# Side-chain preferences of a minibinder against a YjbF family lipoprotein

A phenylalanine on a β-strand, with several glutamines nearby, was the most distinctive residue of the site studied on this YjbF family lipoprotein from Paracoccaceae. The starting design was a 67-residue minibinder that laid two helices against this surface.

Target sequence: MALVLAALAGCSNGGAGTFTRIGESLVATLATADPDAPAPTVTRARLNEIPYATISVATDATAPAYLVPLADNGGYLDYRDQAGNSVRMFGGALAGFQAVGFDLEGVRHDERDPIAHATPLALWPTEVWREYQFSQRDLGPYSIVLKCVMQPQGFETIEIVEVTYQLVRVVETCRNVRREVTNTYWMVAGTGFIWKSRQWAGPKLGHLTIEIIRPYSSS

Starting binder sequence: MIELIKKLMEIAKKAGDELKKAYKKAMKKASEEDKEEVRKINKAAWSKLGEILDALQEELEKEAKKQ

Structure prediction before any mutation:
Amino acid sequence: MALVLAALAGCSNGGAGTFTRIGESLVATLATADPDAPAPTVTRARLNEIPYATISVATDATAPAYLVPLADNGGYLDYRDQAGNSVRMFGGALAGFQAVGFDLEGVRHDERDPIAHATPLALWPTEVWREYQFSQRDLGPYSIVLKCVMQPQGFETIEIVEVTYQLVRVVETCRNVRREVTNTYWMVAGTGFIWKSRQWAGPKLGHLTIEIIRPYSSS
Amino acid sequence: MIELIKKLMEIAKKAGDELKKAYKKAMKKASEEDKEEVRKINKAAWSKLGEILDALQEELEKEAKKQ
Repeated sequence: MALVLAALAGCSNGGAGTFTRIGESLVATLATADPDAPAPTVTRARLNEIPYATISVATDATAPAYLVPLADNGGYLDYRDQAGNSVRMFGGALAGFQAVGFDLEGVRHDERDPIAHATPLALWPTEVWREYQFSQRDLGPYSIVLKCVMQPQGFETIEIVEVTYQLVRVVETCRNVRREVTNTYWMVAGTGFIWKSRQWAGPKLGHLTIEIIRPYSSS
Repeated sequence: MIELIKKLMEIAKKAGDELKKAYKKAMKKASEEDKEEVRKINKAAWSKLGEILDALQEELEKEAKKQ
């Protein structure tokens, strides 16, 4: 058991033999080879065999993929799968996304941003800005800057792989002269911890739905 | 005890739905000068309901462990 699951977190030892068939399958789910096959069933028992922090990430068109952190760079966590897709998170905030043909290089945040650090709802600002930074092949770098207004919209029971949470849904409407996008966060009102979010990753990809399977702990 | 806690949680969620409606009405009627105060009141109300819901969840978990 420990030998199969003993693959180290972080960037140093990801190739030291197969971590587990279970781990590889979870990490590679986003890159399904047969789009007509039903997605694998994921249980909490199967996920508990993985001794690492884990998130799930889905687009509107794909089943969830399960990713583990390979690097922690000053609070920026690089979550990756075997296909080379990566999702970078800073706290609850999407901070980057890399997949074939879709590169969100970064998201710069207002220093008051309540998503980057777990922030009790009482302390959320009404308004923040976000700068989405892109690089695409042949297009070079560019940015989209949005002004975002945050509003609680209800309390919801959310299930994440057989575990339920009682969360407040906060809707963030972001706009500039050219576009309007919506981000959604499901969080614990008293602590600010975000268990689920739907965050914009650019005009080509649209939104990522991100769920926390097992929270990352740096200490 | 568990059934009582669950019923109280449903009441808190319904209060959230009513708060959403009240906020929309208040913002439509508010002058631009008053909108920031309405936003502050709304945030405080959601925060208090959230604290109540968090506390009820803790009590539910305690009761579930007792069997």

The phenylalanine, target F155, initially met binder K13 from helix 1 and binder W46, L49 and L53 from helix 2. A script chose the mutations, and each variant was made from the running best. All structures and binding outcomes were predictions, with no affinity measurements behind them.

(1) The variant with R to G at position 39, K to E at position 43 and L to H at position 49 behaved as a severely compromised binder in the prediction. In the starting design, binder R39 had rested on target T126, binder K43 had touched target A122 and hydrogen-bonded to the backbone of target W124, and binder L49 had met target F155. The variant could not be placed reliably, so the side-chain removal, charge reversal and added polarity all remained possible causes. The starting design was retained.

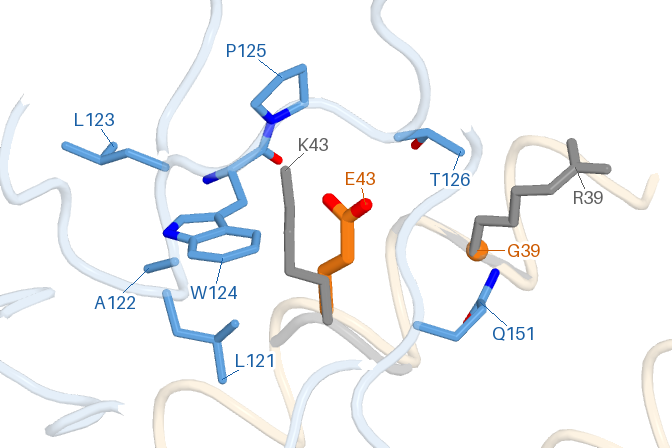
K to E at position 43 and R to G at position 39, overlaid on the earlier pose, with old side chains gray, new ones orange and target residues, including A122, W124 and T126, blue. Here and below, any dashes link polar atoms that lie close in one sampled model; a bond that most other predictions lack is treated as absent in the text.

(2) With W to Y at position 46, the predicted grip on the target was far tighter than before. The tryptophan had lain along target P152, Q153, G154 and F155 and reached target V168. Tyrosine kept all but the last of these contacts and hydrogen-bonded to the backbone of target G154. Binder E36 and N42 gained hydrogen bonds to target T126 and Q151, respectively, although binder K20 lost its bond to target Q153. The smaller ring may have let helix 2 settle better against the strand. This variant became the running best.

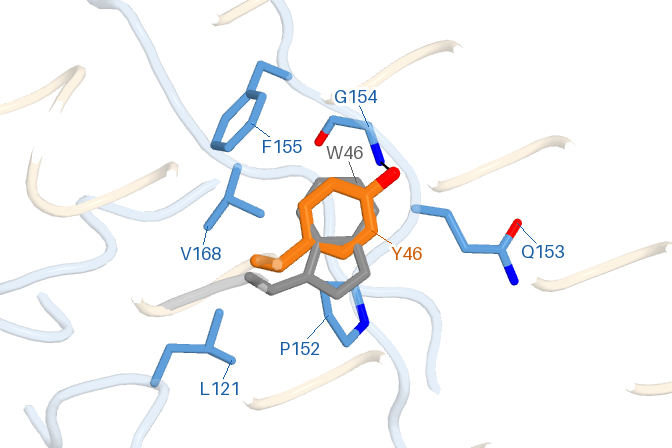
W to Y at position 46, with target L121, P152 to F155 and V168.

(3) In simulations of the complex, the variant with K to Y at position 13, Y to S at position 23 and Q to T at position 57 was predicted to bind far less favorably than the running best and was dropped. Binder K13 had lain against target F155 while hydrogen-bonding to target T157 and Q166, a double role suited to lysine's hydrocarbon stem and charged tip. Binder Y23 had contacted target Q151, and binder Q57 had grazed target Q166. No dependable structure emerged to show which change mattered.

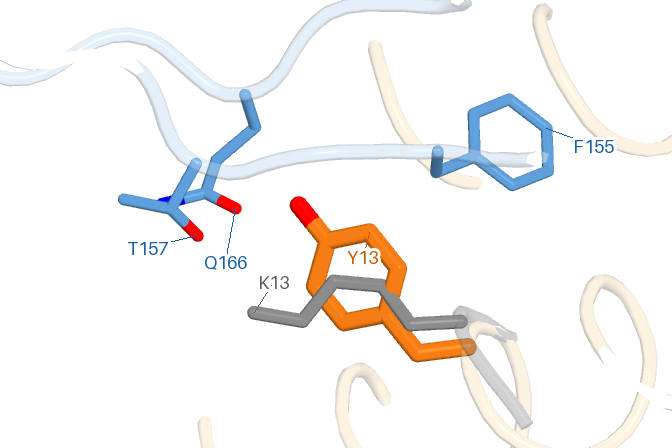
K to Y at position 13, overlaid on the earlier pose beside target F155, T157 and Q166.

(4) In silico, the affinity of the variant with L to A at position 53 declined relative to the running best. Leucine had spanned target F155 and Q166, whereas alanine reached only the phenylalanine. Binder Y46 also lost contact with target F155, and binder N42 lost its hydrogen bond to target Q151. The larger aliphatic side chain probably helped to seat the helix, and it was kept.

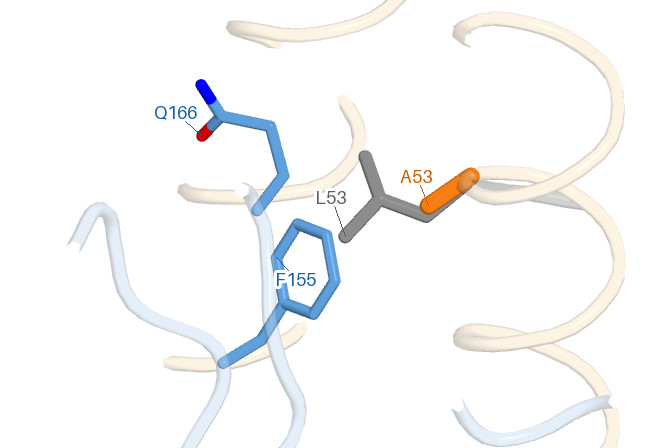
L to A at position 53, with target F155 and Q166.

(5) The variant with E to D at position 36 and R to G at position 39 was predicted to be a compromised binder and was set aside. Binder E36 had hydrogen-bonded to target T126, which the shorter aspartate scarcely reached. Binder R39 had rested against target V149 and Q151, but glycine only brushed the latter. Binder K43 also moved its hydrogen bond from the backbone of target W124 to that of target M150. Lost reach was a plausible cause, though the two mutations were not separated.

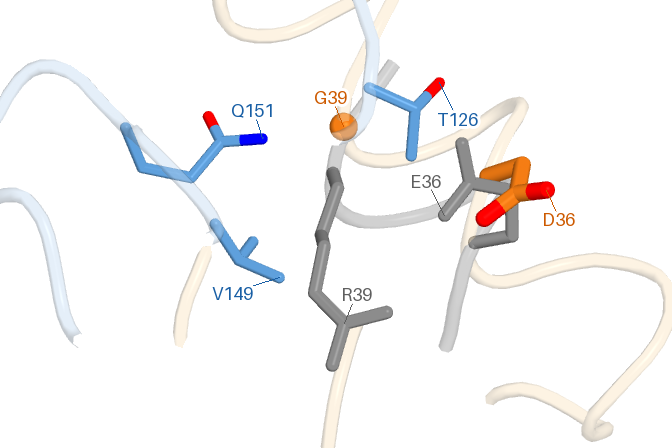
R to G at position 39 and E to D at position 36, with target T126, V149 and Q151.

(6) With K to Y at position 20 and D to Q at position 54, the modelled grip was tighter than before. Binder K20 had touched target Q153 while sitting near the like charge of target R169. Tyrosine removed that pairing, lay against target Q151 and Q153, and hydrogen-bonded to the latter. Binder Q54 made no lasting contact, giving up the aspartate's bond to the backbone of target G190. The contacts suggested a benefit at position 20 without isolating it, and both mutations were carried forward.

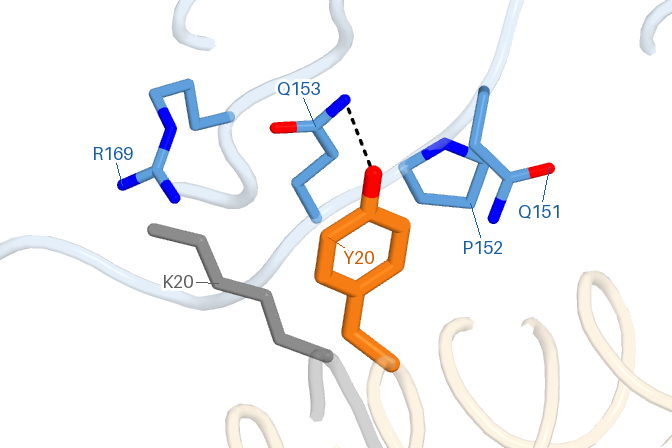
K to Y at position 20, with target Q151, Q153 and R169.

(7) In simulations, the variant with M to S at position 9 and G to Y at position 50 was computed to bind far less favorably than the running best, which stayed in place. Binder M9 had leaned on target Q166, and binder G50 had lain just within reach of target F155 and A189. The new complex was too uncertain to interpret, but a tyrosine may not have fitted where glycine had been, and serine may have been too short to replace methionine.

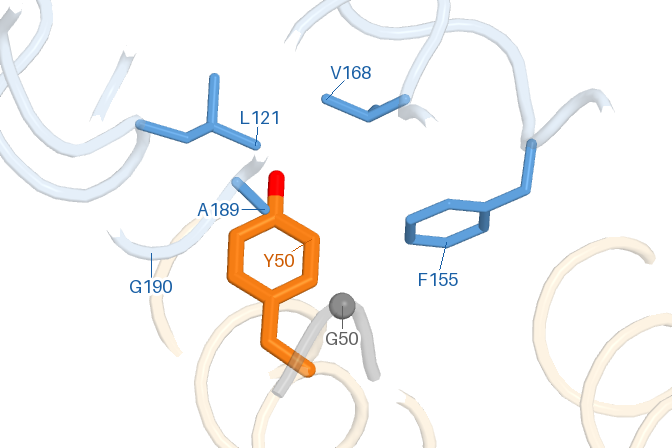
G to Y at position 50, overlaid on the earlier pose near target F155, V168 and A189.

(8) For the variant with D to E at position 17 and Y to L at position 46, computed affinity fell below that of the running best. Binder D17 had only skimmed target Q153 and G154, and glutamate made no stable contact. Binder L46 kept target P152 and F155 but exchanged target Q153 for L121, while binder Y23 and N42 lost their hydrogen bonds to target Q151. A branched side chain may have suited the strand less well than a flat ring. Neither mutation was kept.

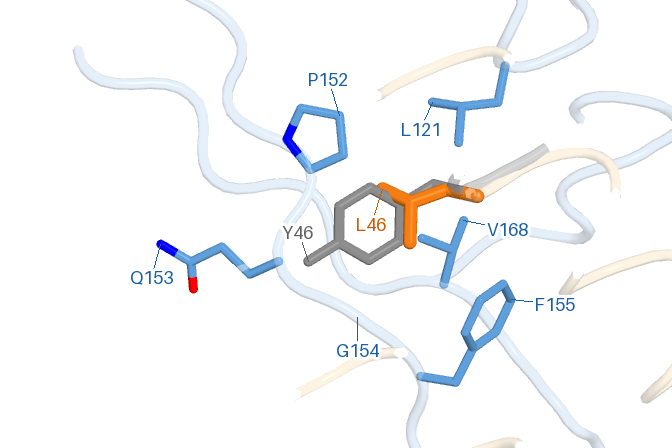
Y to L at position 46, with target L121, P152, Q153 and F155.

(9) The variant with N to T at position 42, Y to F at position 46 and S to V at position 47 behaved in the model as a binder equivalent to the running best. Binder T42 lacked the asparagine's hydrogen bond to target Q151. However, binder F46 covered target P152 to F155, and binder V47 pressed on target L121 and A122, which serine had only grazed. Gains and losses may have cancelled, and the running best was unchanged.

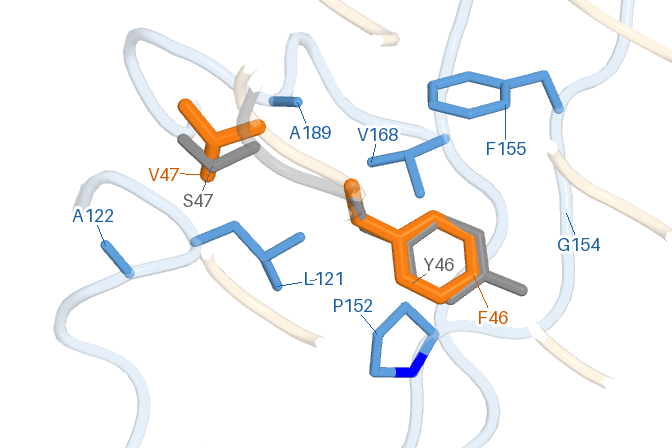
Y to F at position 46 and S to V at position 47, with target L121, A122, P152 and F155.

(10) With M to Y at position 9 and Y to N at position 20, the expected grip was far looser than before, and the variant was discarded. Binder M9 had met target Q166, and binder Y20 had covered target Q151 and Q153. No trustworthy arrangement was found for the new complex. Crowding at position 9 and the loss of a broad ring at position 20 were both possible explanations.

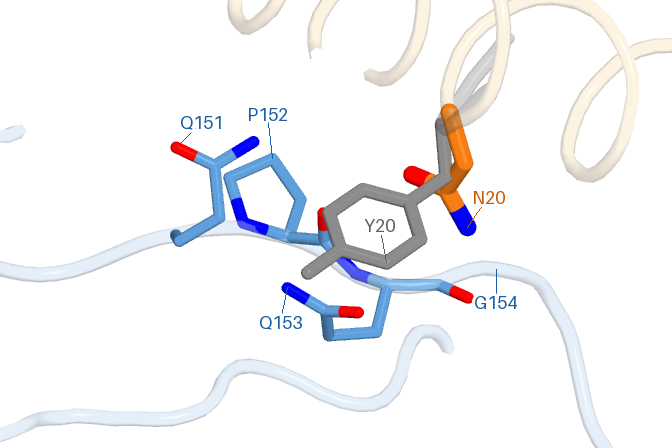
Y to N at position 20, with target Q151 to G154.

(11) In the simulated complex, the variant with G to K at position 16 and Y to Q at position 46 was predicted to bind far less favorably than the running best and was not kept. Binder G16 had lightly touched target G154 and F155, and binder Y46 had rested on target P152, Q153 and F155. The variant's placement was uncertain. Lysine may have obstructed the approach of helix 1, and a flexible, polar glutamine may have been a poor substitute for the ring.

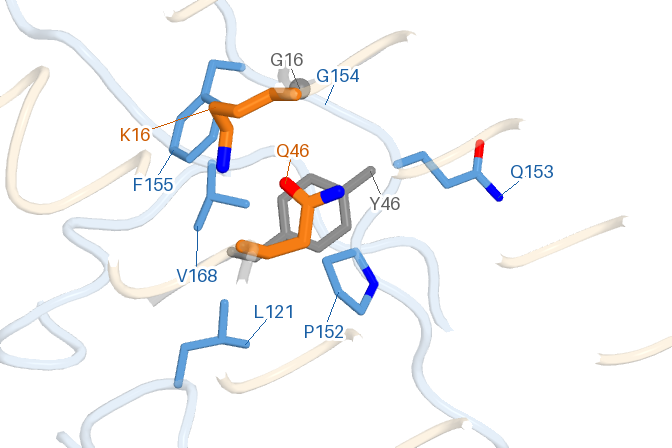
Y to Q at position 46 and G to K at position 16, overlaid on the earlier pose along target P152 to F155.

(12) In silico, the affinity of the variant with K to N at position 43 was on par with the running best. Lysine had hydrogen-bonded to the backbone of target W124 and touched target P152. Asparagine instead contacted target L121, as binder Y46 now did too. The lysine's bond therefore appeared replaceable, although the variant was not adopted.

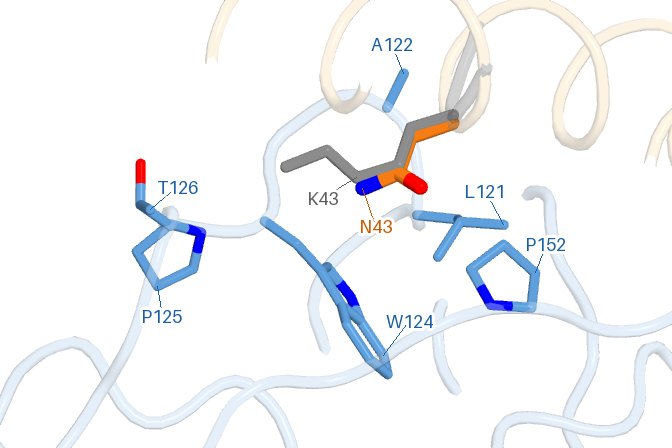
K to N at position 43, with target L121, W124 and P152.

(13) The variant with Y to H at position 23, E to D at position 36 and S to V at position 47 behaved as an improved binder in the prediction and became the running best. Binder H23 preserved the hydrogen bond to target Q151 without the tyrosine's packing, and binder D36 lost touch with target T126. Binder V47 settled against target A189, which serine had hardly reached, while binder K43 and L53 gained contacts with target L121 and Q166, respectively. Better nonpolar packing may have outweighed the losses. The result also suggested that aspartate at position 36 was not the sole cause of the decline in variant 5.

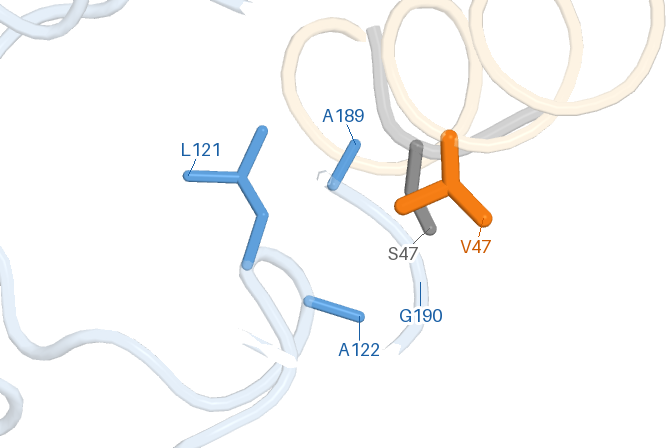
S to V at position 47, with target L121, A122, A189 and G190.

(14) With G to H at position 16, D to L at position 17 and Y to I at position 46, the predicted grip was far looser than before, and none was kept. Binder G16 and D17 had skirted the strand around target Q153 and G154, and binder Y46 had contacted target L121, P152, F155 and V168. The new contacts could not be assigned reliably. As in variant 11, added bulk at position 16 coincided with loss of the ring at position 46, so their effects could not be told apart.

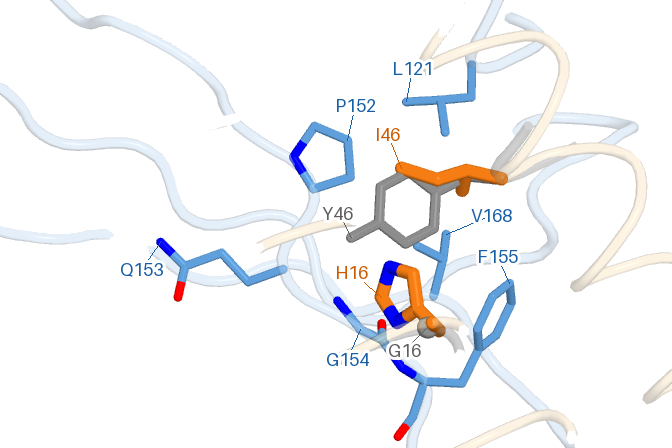
Y to I at position 46 and G to H at position 16, overlaid on the earlier pose near target P152 to F155 and V168.

(15) The variant with V to A at position 47 was predicted to bind less favorably than the running best. Alanine touched target A122 instead of A189, and the contacts of binder K43 with target L121 and of binder L53 with target Q166 disappeared. This single mutation undid the packing gained in variant 13, supporting a role for valine's extra nonpolar bulk. Valine was retained.

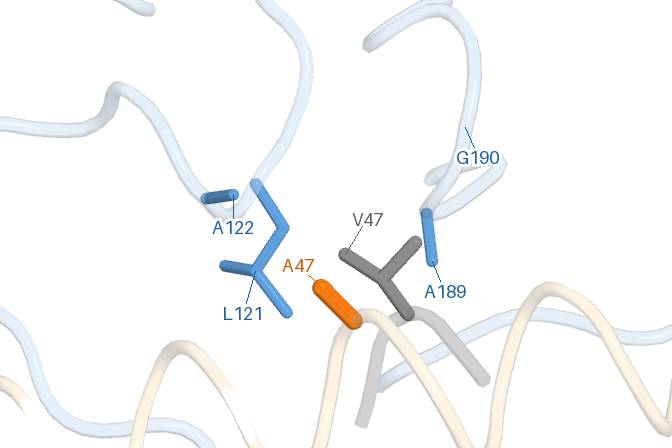
V to A at position 47, with target L121, A122 and A189.

(16) For the variant with L to V at position 49 and Q to L at position 57, computed affinity declined steeply relative to the running best. Binder V49 still met target F155. Binder Q57, however, had contacted target T164 and hydrogen-bonded to target Q166, whereas leucine, whose side chain cannot form such bonds, only skimmed them. The binder shifted, its M9 leaving target Q166 and its K13 and Y20 losing bonds to target T157 and Q153. Either mutation could have prompted the movement, and both were dropped.

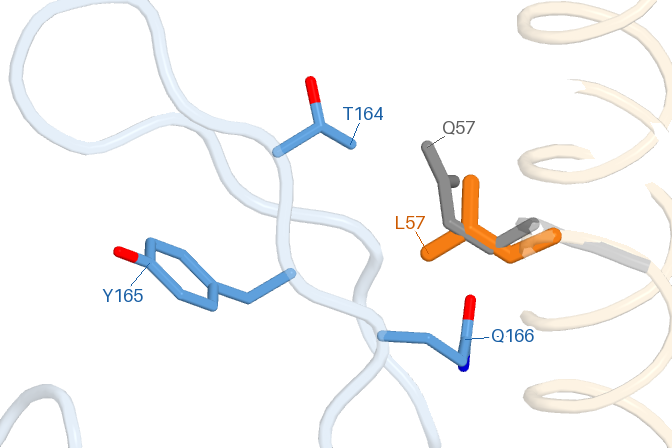
Q to L at position 57, with target T164, Y165 and Q166.

(17) The variant with S to G at position 31 and Y to F at position 46 was modelled as a compromised binder and was not adopted. Position 31, in the binder's loop, had no persistent target contact before or after. Binder F46 kept target P152 and F155 but traded target L121 and V168 for Q153 and G154, and binder L53 lost target Q166. Since phenylalanine had been tolerated in variant 9, a more flexible loop or the changed neighboring residues may have contributed.

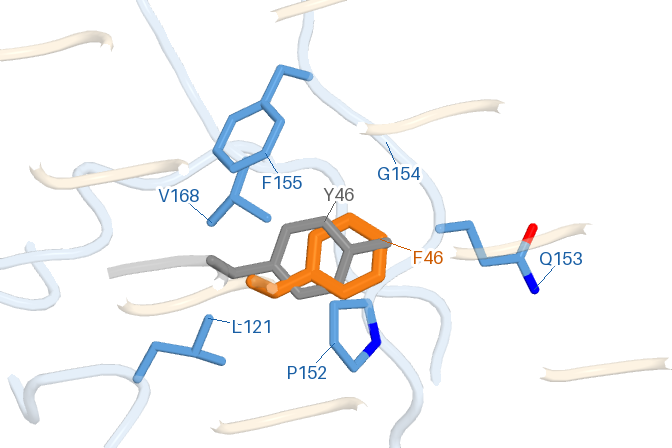
Y to F at position 46, with target L121, P152 to F155 and V168.

Variant 13 was the best design overall, with a confidently modelled interface and far better predicted binding than the start. It differed from the starting binder in carrying Y20, H23, D36, Y46, V47 and Q54.

Final binder sequence: MIELIKKLMEIAKKAGDELYKAHKKAMKKASEEDKDEVRKINKAAYVKLGEILQALQEELEKEAKKQ

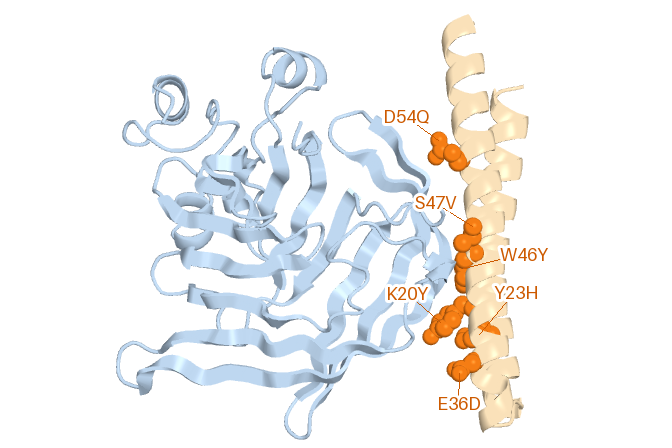
The final complex, with the target pale blue, the binder pale orange and side chains that differ from the start as orange spheres.

The predictions favored a nonpolar center around target F155, bordered by hydrogen bonds. At binder position 46 they favored tyrosine, which far outperformed tryptophan. Phenylalanine gave mixed results, and nonaromatic residues fared worse, though always alongside other mutations. Valine at position 47, against target A189, and leucine at position 53, across target F155 and Q166, each outperformed alanine, and binder L49 completed the center.

At the border, the favored design paired binder K13 with target T157, binder Y20 with target Q153, binder H23 and N42 with target Q151, binder M9 and Q57 with target Q166, and binder R39 with target T126. Hydrogen bonds from binder positions 36, 43 and 54 appeared dispensable. On the less certain evidence of combined mutations, the predictions argued against bulky replacements for binder G16 and G50, glycine at position 39, a nonpolar residue at position 57 and a positive charge near target R169.